# Side-chain recognition between a nanobody and an ABC transporter ATP-binding protein

The target is an ABC transporter ATP-binding protein from a Vulcanimicrobiota bacterium.

Target sequence: MAAPVQLIHVFKSYVDPPVYIVDDFSLSINENEFFCLVGPSGCGKSTVLKLIAGILTPTKGELVRPARVGMVFQSYALLPWLTVQGNIEFAARMQGFDSDKVDAVTQRYLKMVHLEGYAARYPRELSGGQRQRVGIARALAIEEEVLLLDEPFSALDPVIVDELHQNLLEIWKATNKTIIMISHHFEEAVLLADRIGVMCDGALKEIIDVSLPRPRTEEQAPFMLEVKKLRSCLTPAP

Starting nanobody, numbered sequentially rather than by an antibody scheme: QVQLVESGGGLVQAGGSLRLSCAASGSLEDAVLLGWYRQAPGKQRELVAAIFLVNIIYYADSVKGRFTLSRDNAKNTVYLQMNSLKPEDTAVYYCNVFGEGEYWGQGTQVTVSS

All structures and effects on binding described here are computed predictions, not laboratory measurements.

## 1. Tyr58 to Arg and Phe98 to Val

With the binder mutations Tyr58 to Arg in CDR2 and Phe98 to Val in CDR3, predicted affinity rises over the starting design. Arg58 keeps the tyrosine's contact with target Met94 and adds a hydrogen bond to the backbone of target Arg93. The smaller Val98 gives up target Ala77, Leu78 and Pro80 but still meets Leu79 and Trp81, which binder Leu33 now reaches too. Either mutation could supply the gain, and both pass into the incumbent, the best design so far.

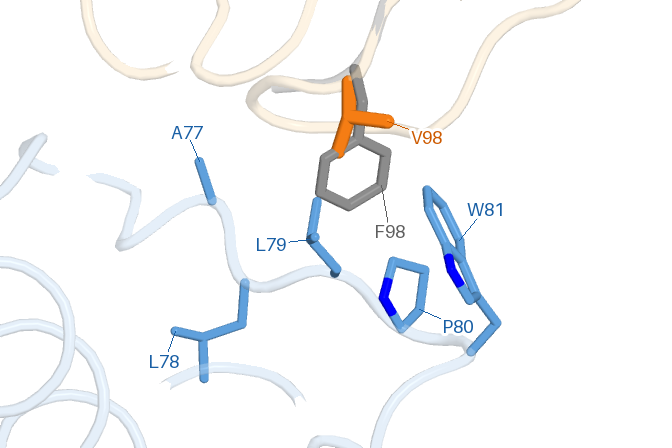
Phe98 to Val, with the old side chain in gray, the new one in orange and target residues Ala77 through Trp81 in blue. These views use one predicted model apiece and draw its polar contacts as dashes; only those that persist from model to model count as bonds in the text.

## 2. Glu29 to Asn and Phe52 to Asp

Combining Glu29 to Asn in CDR1 with Phe52 to Asp in CDR2 is predicted to be severely damaging. In the incumbent, Glu29 forms a salt bridge with target Lys50, hydrogen-bonds to Tyr14 and rests against Ile55 and Leu56. Binder Phe52 covers target Phe90, Ala91 and Met94. The variant cannot be placed reliably on the target, so its contacts are unknown, but removing a charge partner and bringing a carboxylate to a hydrophobic patch are both plausible costs.

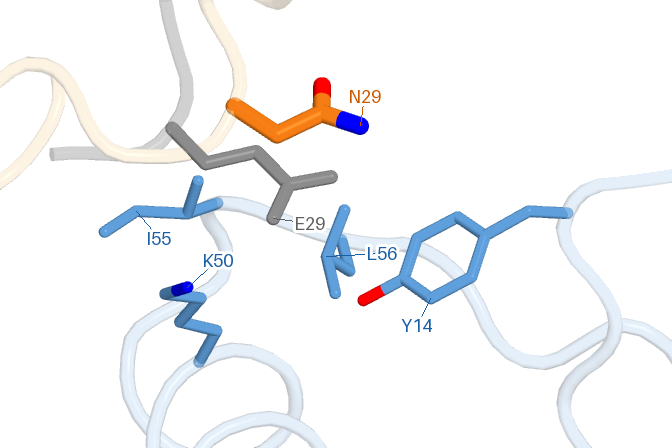
Glu29 to Asn beside target Tyr14, Lys50, Ile55 and Leu56.

## 3. Val32 to Lys and Ile56 to Asp

For Val32 to Lys in CDR1 with Ile56 to Asp in CDR2, predicted affinity falls steeply. The incumbent's Val32 lies against target Phe73 and Ala77, and its Ile56 against target Arg68, Met94 and Ile142. No dependable binding geometry emerges for the variant. Both mutations put charge at largely nonpolar contacts, where shedding water would probably be costly.

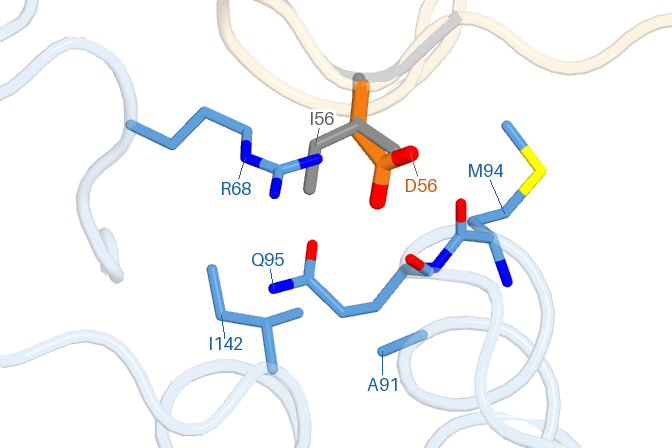
Ile56 to Asp, with the variant superimposed on the incumbent's pose, near target Arg68, Met94, Gln95 and Ile142.

## 4. Ala31 to Ile and Ile56 to Gln

This variant carries Ala31 to Ile in CDR1 and Ile56 to Gln, and the predicted effect is strongly negative. Either side chain at binder position 31 only grazes target Phe73. Gln56 keeps target Met94 and Ile142 and hydrogen-bonds to Gln95, but leaves Arg68. Elsewhere, binder Glu29 loses target Tyr14 and its packing against Lys50. The new hydrogen bond seems insufficient to offset these losses.

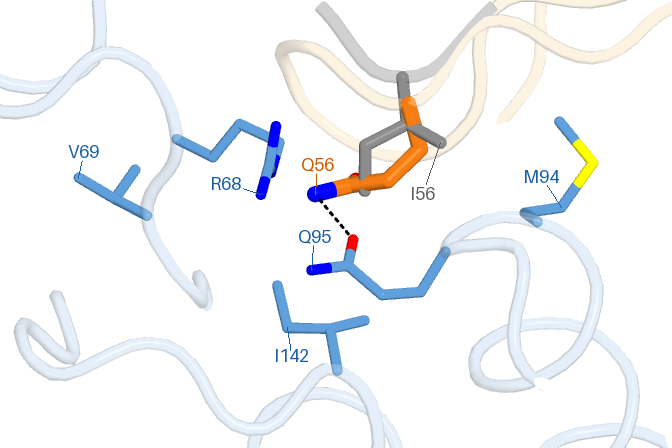
Ile56 to Gln among target Arg68, Met94, Gln95 and Ile142.

## 5. Ala31 to Tyr, Ala50 to Ile and Glu102 to Asp

Together, Ala31 to Tyr, Ala50 to Ile in CDR2 and Glu102 to Asp in CDR3 are predicted to improve binding. Tyr31 still only brushes target Phe73, Ile50 lightly touches target Phe90 as well as Met94, and Asp102 keeps the glutamate's contact with target Trp81. Binder Arg58 trades its hydrogen bond to the backbone of target Arg93 for one to that of Met94, and approaches the like-charged Arg68. These small shifts do not readily explain the gain. All three mutations enter the new incumbent.

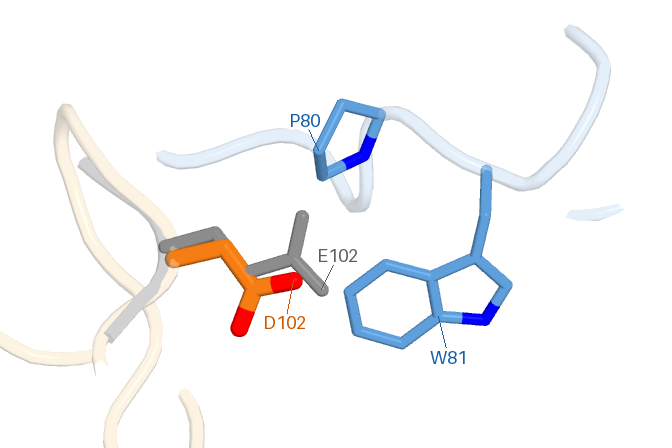
Glu102 to Asp next to target Pro80 and Trp81.

## 6. Leu53 to Glu and Gly99 to Gln

After Leu53 to Glu in CDR2 and Gly99 to Gln in CDR3, predicted binding is greatly reduced. Glu53 gains a salt bridge with target Arg138 and contact with Phe73, but abandons the leucine's packing against Ile142. Binder Gln99, like the glycine, only skims the target. The salt bridge may not repay the cost of burying a charge, or the loop may need glycine's flexibility.

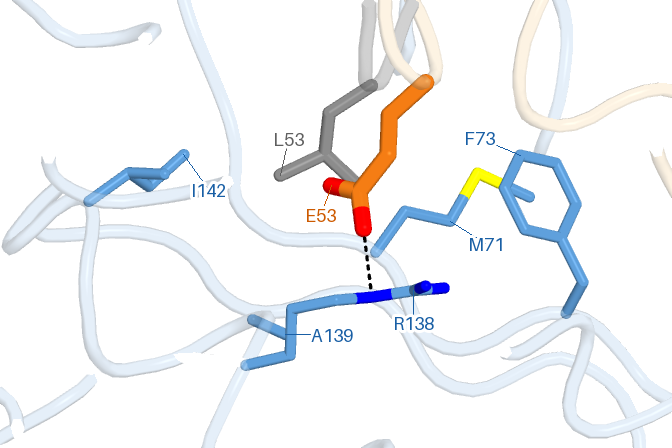
Leu53 to Glu with target Phe73, Arg138 and Ile142.

## 7. Glu29 to Arg, Asp30 to Leu and Tyr31 to Lys

The CDR1 mutations Glu29 to Arg, Asp30 to Leu and Tyr31 to Lys are predicted to impair binding severely. In the incumbent, both acids form salt bridges with target Lys50. Arg29 and Leu30 pack against target Lys50 and Ile55, but the bridges are gone and the arginine brings like charges together. Binder Lys31 stays peripheral. Turning an acidic loop basic beside a target lysine is the likely penalty.

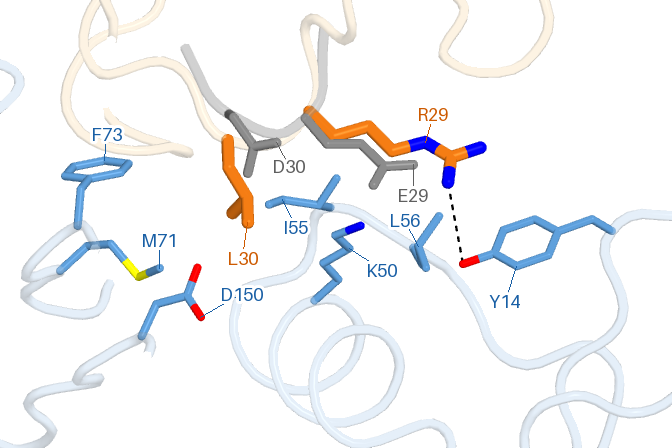
Glu29 to Arg and Asp30 to Leu near target Tyr14, Lys50, Ile55 and Asp150.

## 8. Glu29 to Asp, Tyr31 to Val and Arg58 to Phe

When Glu29 to Asp joins Tyr31 to Val and Arg58 to Phe, predicted affinity falls sharply. Asp29 preserves the salt bridge with target Lys50 but loses Tyr14, Ile55 and Leu56, suggesting that length matters alongside charge. Phe58 still touches target Met94, yet its ring cannot donate the arginine's hydrogen bonds to the Met94 and Gln95 backbone. Binder Val31 remains at the margin.

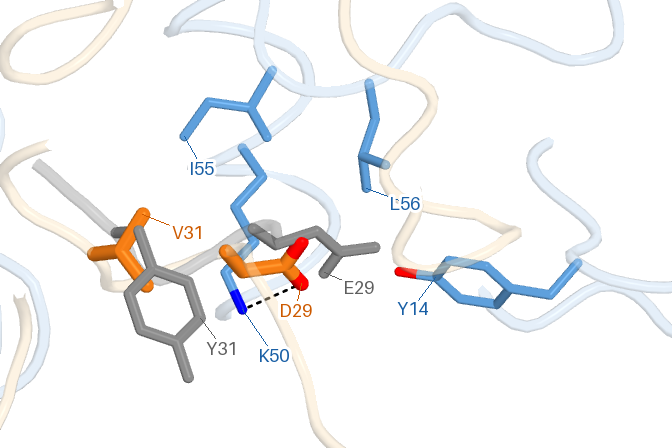
Glu29 to Asp and Tyr31 to Val, shown with target Tyr14, Lys50, Ile55 and Leu56.

## 9. Tyr31 to Glu and Ile56 to Met

Pairing Tyr31 to Glu with Ile56 to Met has a negative predicted effect. Met56 retains the isoleucine's partners and adds target Gln95, while Glu31 hardly engages the target. Nearby, however, binder Leu53 leaves target Ile142 and binder Arg58 loses its hydrogen bond to target Met94. The longer methionine may unsettle its neighbors, although the new charge could also contribute.

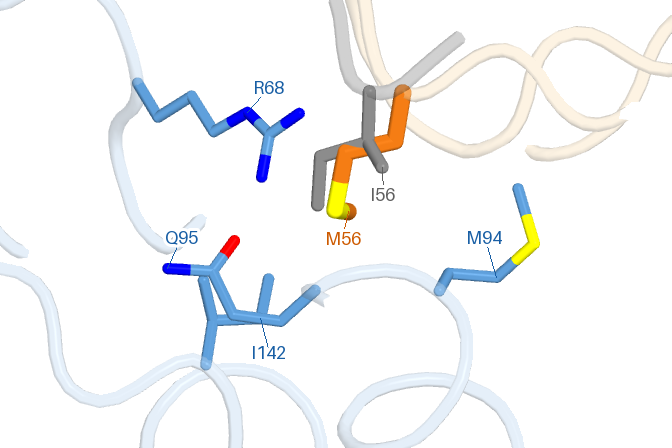
Ile56 to Met beside target Arg68, Met94, Gln95 and Ile142.

## 10. Asp30 to Ser, Tyr31 to Gly and Arg58 to Pro

The set Asp30 to Ser, Tyr31 to Gly and Arg58 to Pro is predicted to be highly damaging. The modelled complex is too uncertain to show new contacts. On chemical grounds, serine cannot replace the salt bridge to target Lys50, and proline cannot donate hydrogen bonds to target Met94 and Gln95. Glycine and proline may also alter the binder's backbone shape.

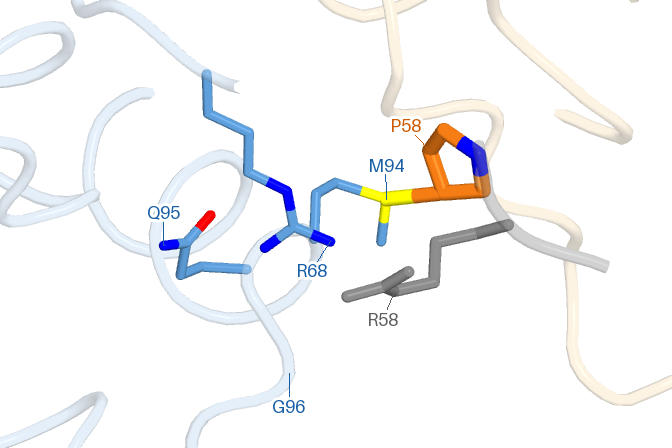
Arg58 to Pro with target Arg68, Met94, Gln95 and Gly96.

## 11. Leu53 to Phe and Val98 to Leu

With Leu53 to Phe and Val98 to Leu, predicted binding is reduced. Both larger side chains keep their partners, with Phe53 adding target Phe73 and Leu98 adding target Pro80. Binder Asp102, though, parts from target Trp81. The contacts offer no clear cause, but extra hydrophobic contact evidently does not guarantee a better fit.

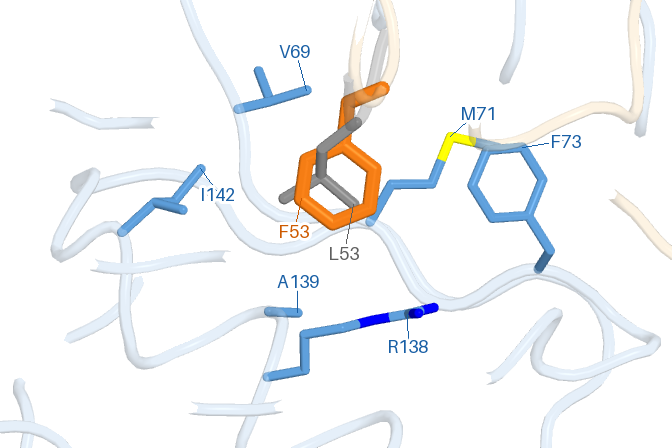
Leu53 to Phe among target Met71, Phe73, Arg138 and Ile142.

## 12. Ile50 to Leu and Phe52 to Met

For the CDR2 pair Ile50 to Leu and Phe52 to Met, the predicted effect is strongly negative. Leu50 sits more firmly on target Phe90, and Met52 meets target Phe90, Ala91 and Met94 as the phenylalanine does. Binder Ile56 loses target Arg68, and binder Arg58 its hydrogen bond to target Met94. A flexible methionine may brace this loop less well than a rigid ring, though the two mutations are not tested separately.

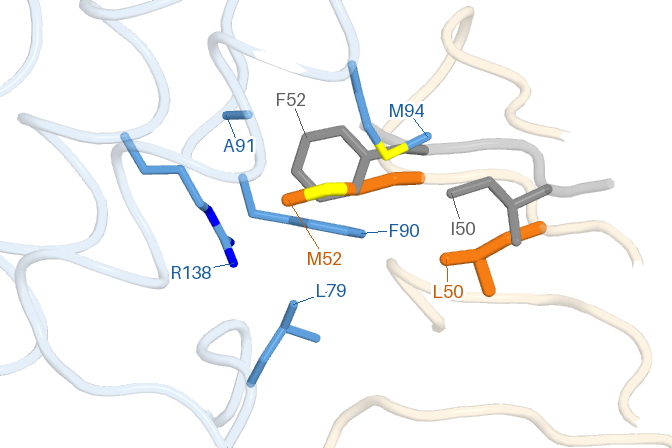
Phe52 to Met and Ile50 to Leu near target Phe90, Ala91 and Met94.

## 13. Glu29 to Gln and Gly99 to Ser

Glu29 to Gln with Gly99 to Ser is predicted to impair binding. Gln29 still lies against target Lys50 and Ile55, but lacks the salt bridge and the contacts with Tyr14 and Leu56. Binder Ser99 makes only glancing contact, and binder Leu53 leaves target Ile142. Since glutamine nearly matches glutamate in size, the missing charge is a likely contributor.

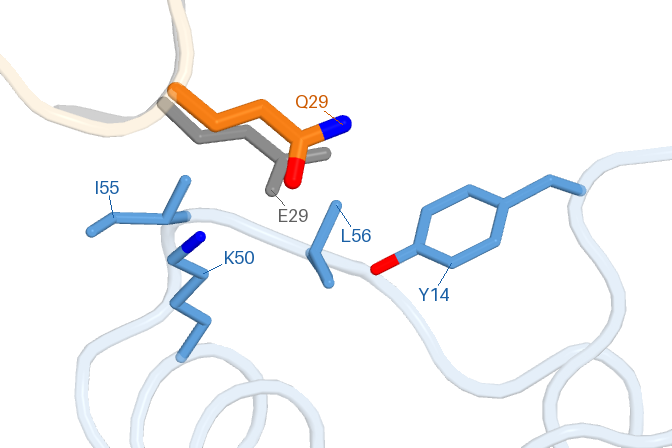
Glu29 to Gln alongside target Tyr14, Lys50, Ile55 and Leu56.

## 14. Glu29 to Asp, Asn55 to Gln and Ile56 to Ser

In the variant combining Glu29 to Asp with the CDR2 mutations Asn55 to Gln and Ile56 to Ser, predicted affinity falls far below the incumbent's. Asp29 pairs with target Lys50 but misses Tyr14 and Leu56, and binder Asp30 loses its salt bridge. Gln55 hydrogen-bonds to target Arg68 and Val69 in place of Ala67. Ser56 hydrogen-bonds to target Arg68 but no longer reaches Ile142. The new polar contacts appear a poor exchange for the lost packing and charge pairing.

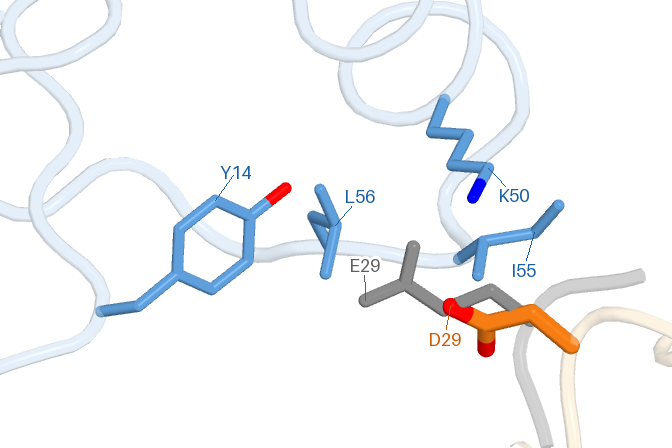
Glu29 to Asp with target Tyr14, Lys50, Ile55 and Leu56.

## 15. Glu29 to Tyr, Asp30 to Lys and Asp102 to Met

The mutations Glu29 to Tyr, Asp30 to Lys and Asp102 to Met are predicted to be damaging. Both salt bridges to target Lys50 disappear, and binder Lys30 scarcely meets the target, while Met102 keeps target Trp81. Tyr29 spreads over target Lys50, Ile55, Met71 and Asp150, which may help explain why the loss is milder than in variant 7.

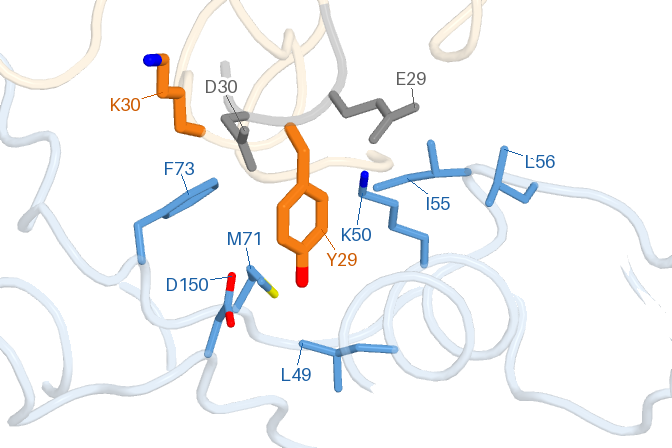
Glu29 to Tyr and Asp30 to Lys near target Lys50, Ile55, Met71, Phe73 and Asp150.

## 16. Val32 to Trp and Asp102 to Val

On introducing Val32 to Trp and Asp102 to Val, predicted binding is reduced. Trp32 keeps target Phe73 and exchanges Ala77 for Tyr76, Leu79 and Arg138, while Val102 touches target Pro80 as well as Trp81. Binder Glu29, however, loses target Tyr14 and its packing against Lys50. The bulky indole may win its contacts by displacing the rest of CDR1.

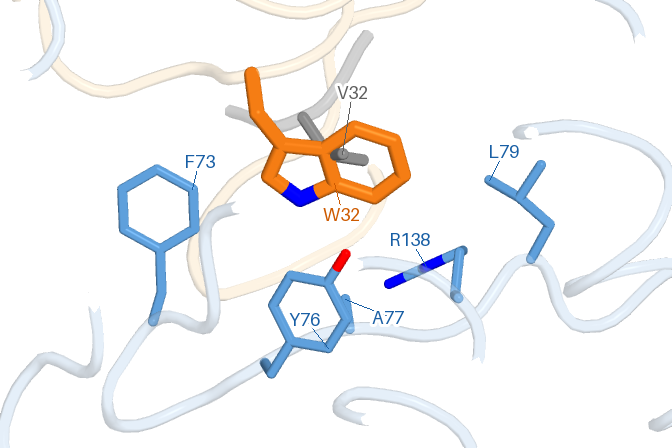
Val32 to Trp among target Phe73, Tyr76, Ala77, Leu79 and Arg138.

## 17. Ile50 to Ala, Arg58 to Lys and Gly99 to Ile

Ile50 to Ala, Arg58 to Lys and Gly99 to Ile are together predicted to impair binding greatly. Ala50 gives up a light touch on target Phe90, and Ile99 adds bulk without new packing. Lys58 keeps the positive charge and the contact with target Met94, but not the hydrogen bonds to the target backbone. This suggests that arginine's guanidinium group offers more than charge, although any of the mutations could contribute.

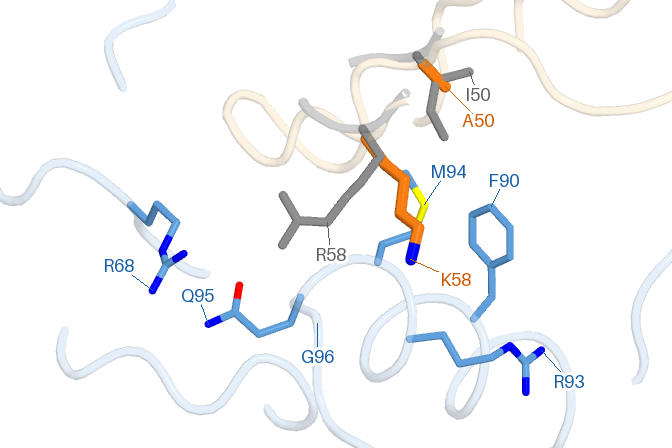
Arg58 to Lys and Ile50 to Ala beside target Arg68, Phe90, Met94 and Gln95.

## The resulting design

Variant 5 is the best overall, with predicted binding improved over the start. It carries Ala31 to Tyr, Ala50 to Ile, Tyr58 to Arg, Phe98 to Val and Glu102 to Asp.

Final sequence: QVQLVESGGGLVQAGGSLRLSCAASGSLEDYVLLGWYRQAPGKQRELVAIIFLVNIIRYADSVKGRFTLSRDNAKNTVYLQMNSLKPEDTAVYYCNVVGEGDYWGQGTQVTVSS

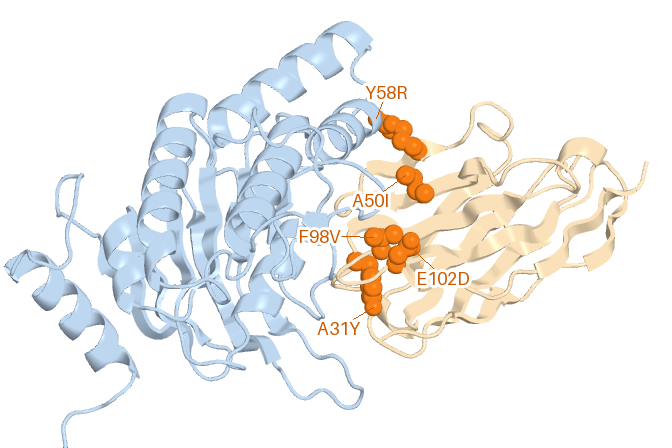
The final complex, with the target in pale blue, the binder in pale orange and the side chains that differ from the start as orange spheres.

## What the target wants from a binder

Every variant changes several residues, so preferences at single positions are inferences. In CDR1, the predictions favor acidic residues at binder positions 29 and 30, facing target Lys50. Glutamate suits position 29 because it also reaches target Tyr14 and Leu56. Every variant that replaces it fares worse.

Against the target's Phe90, Met94 and Ile142, the predictions favor a hydrophobic CDR2, with an aromatic ring at 52, leucine at 53 and isoleucine at 56. Arginine at 58 adds hydrogen bonds to the target backbone. Along the target loop from Phe73 to Trp81, they favor compact binder residues, namely Val32, Val98 and Gly99.

The predictions disfavor positive charge near target Lys50, charged or polar replacements at the hydrophobic CDR2 positions, and extra bulk or new polar bonds that come at the expense of established contacts.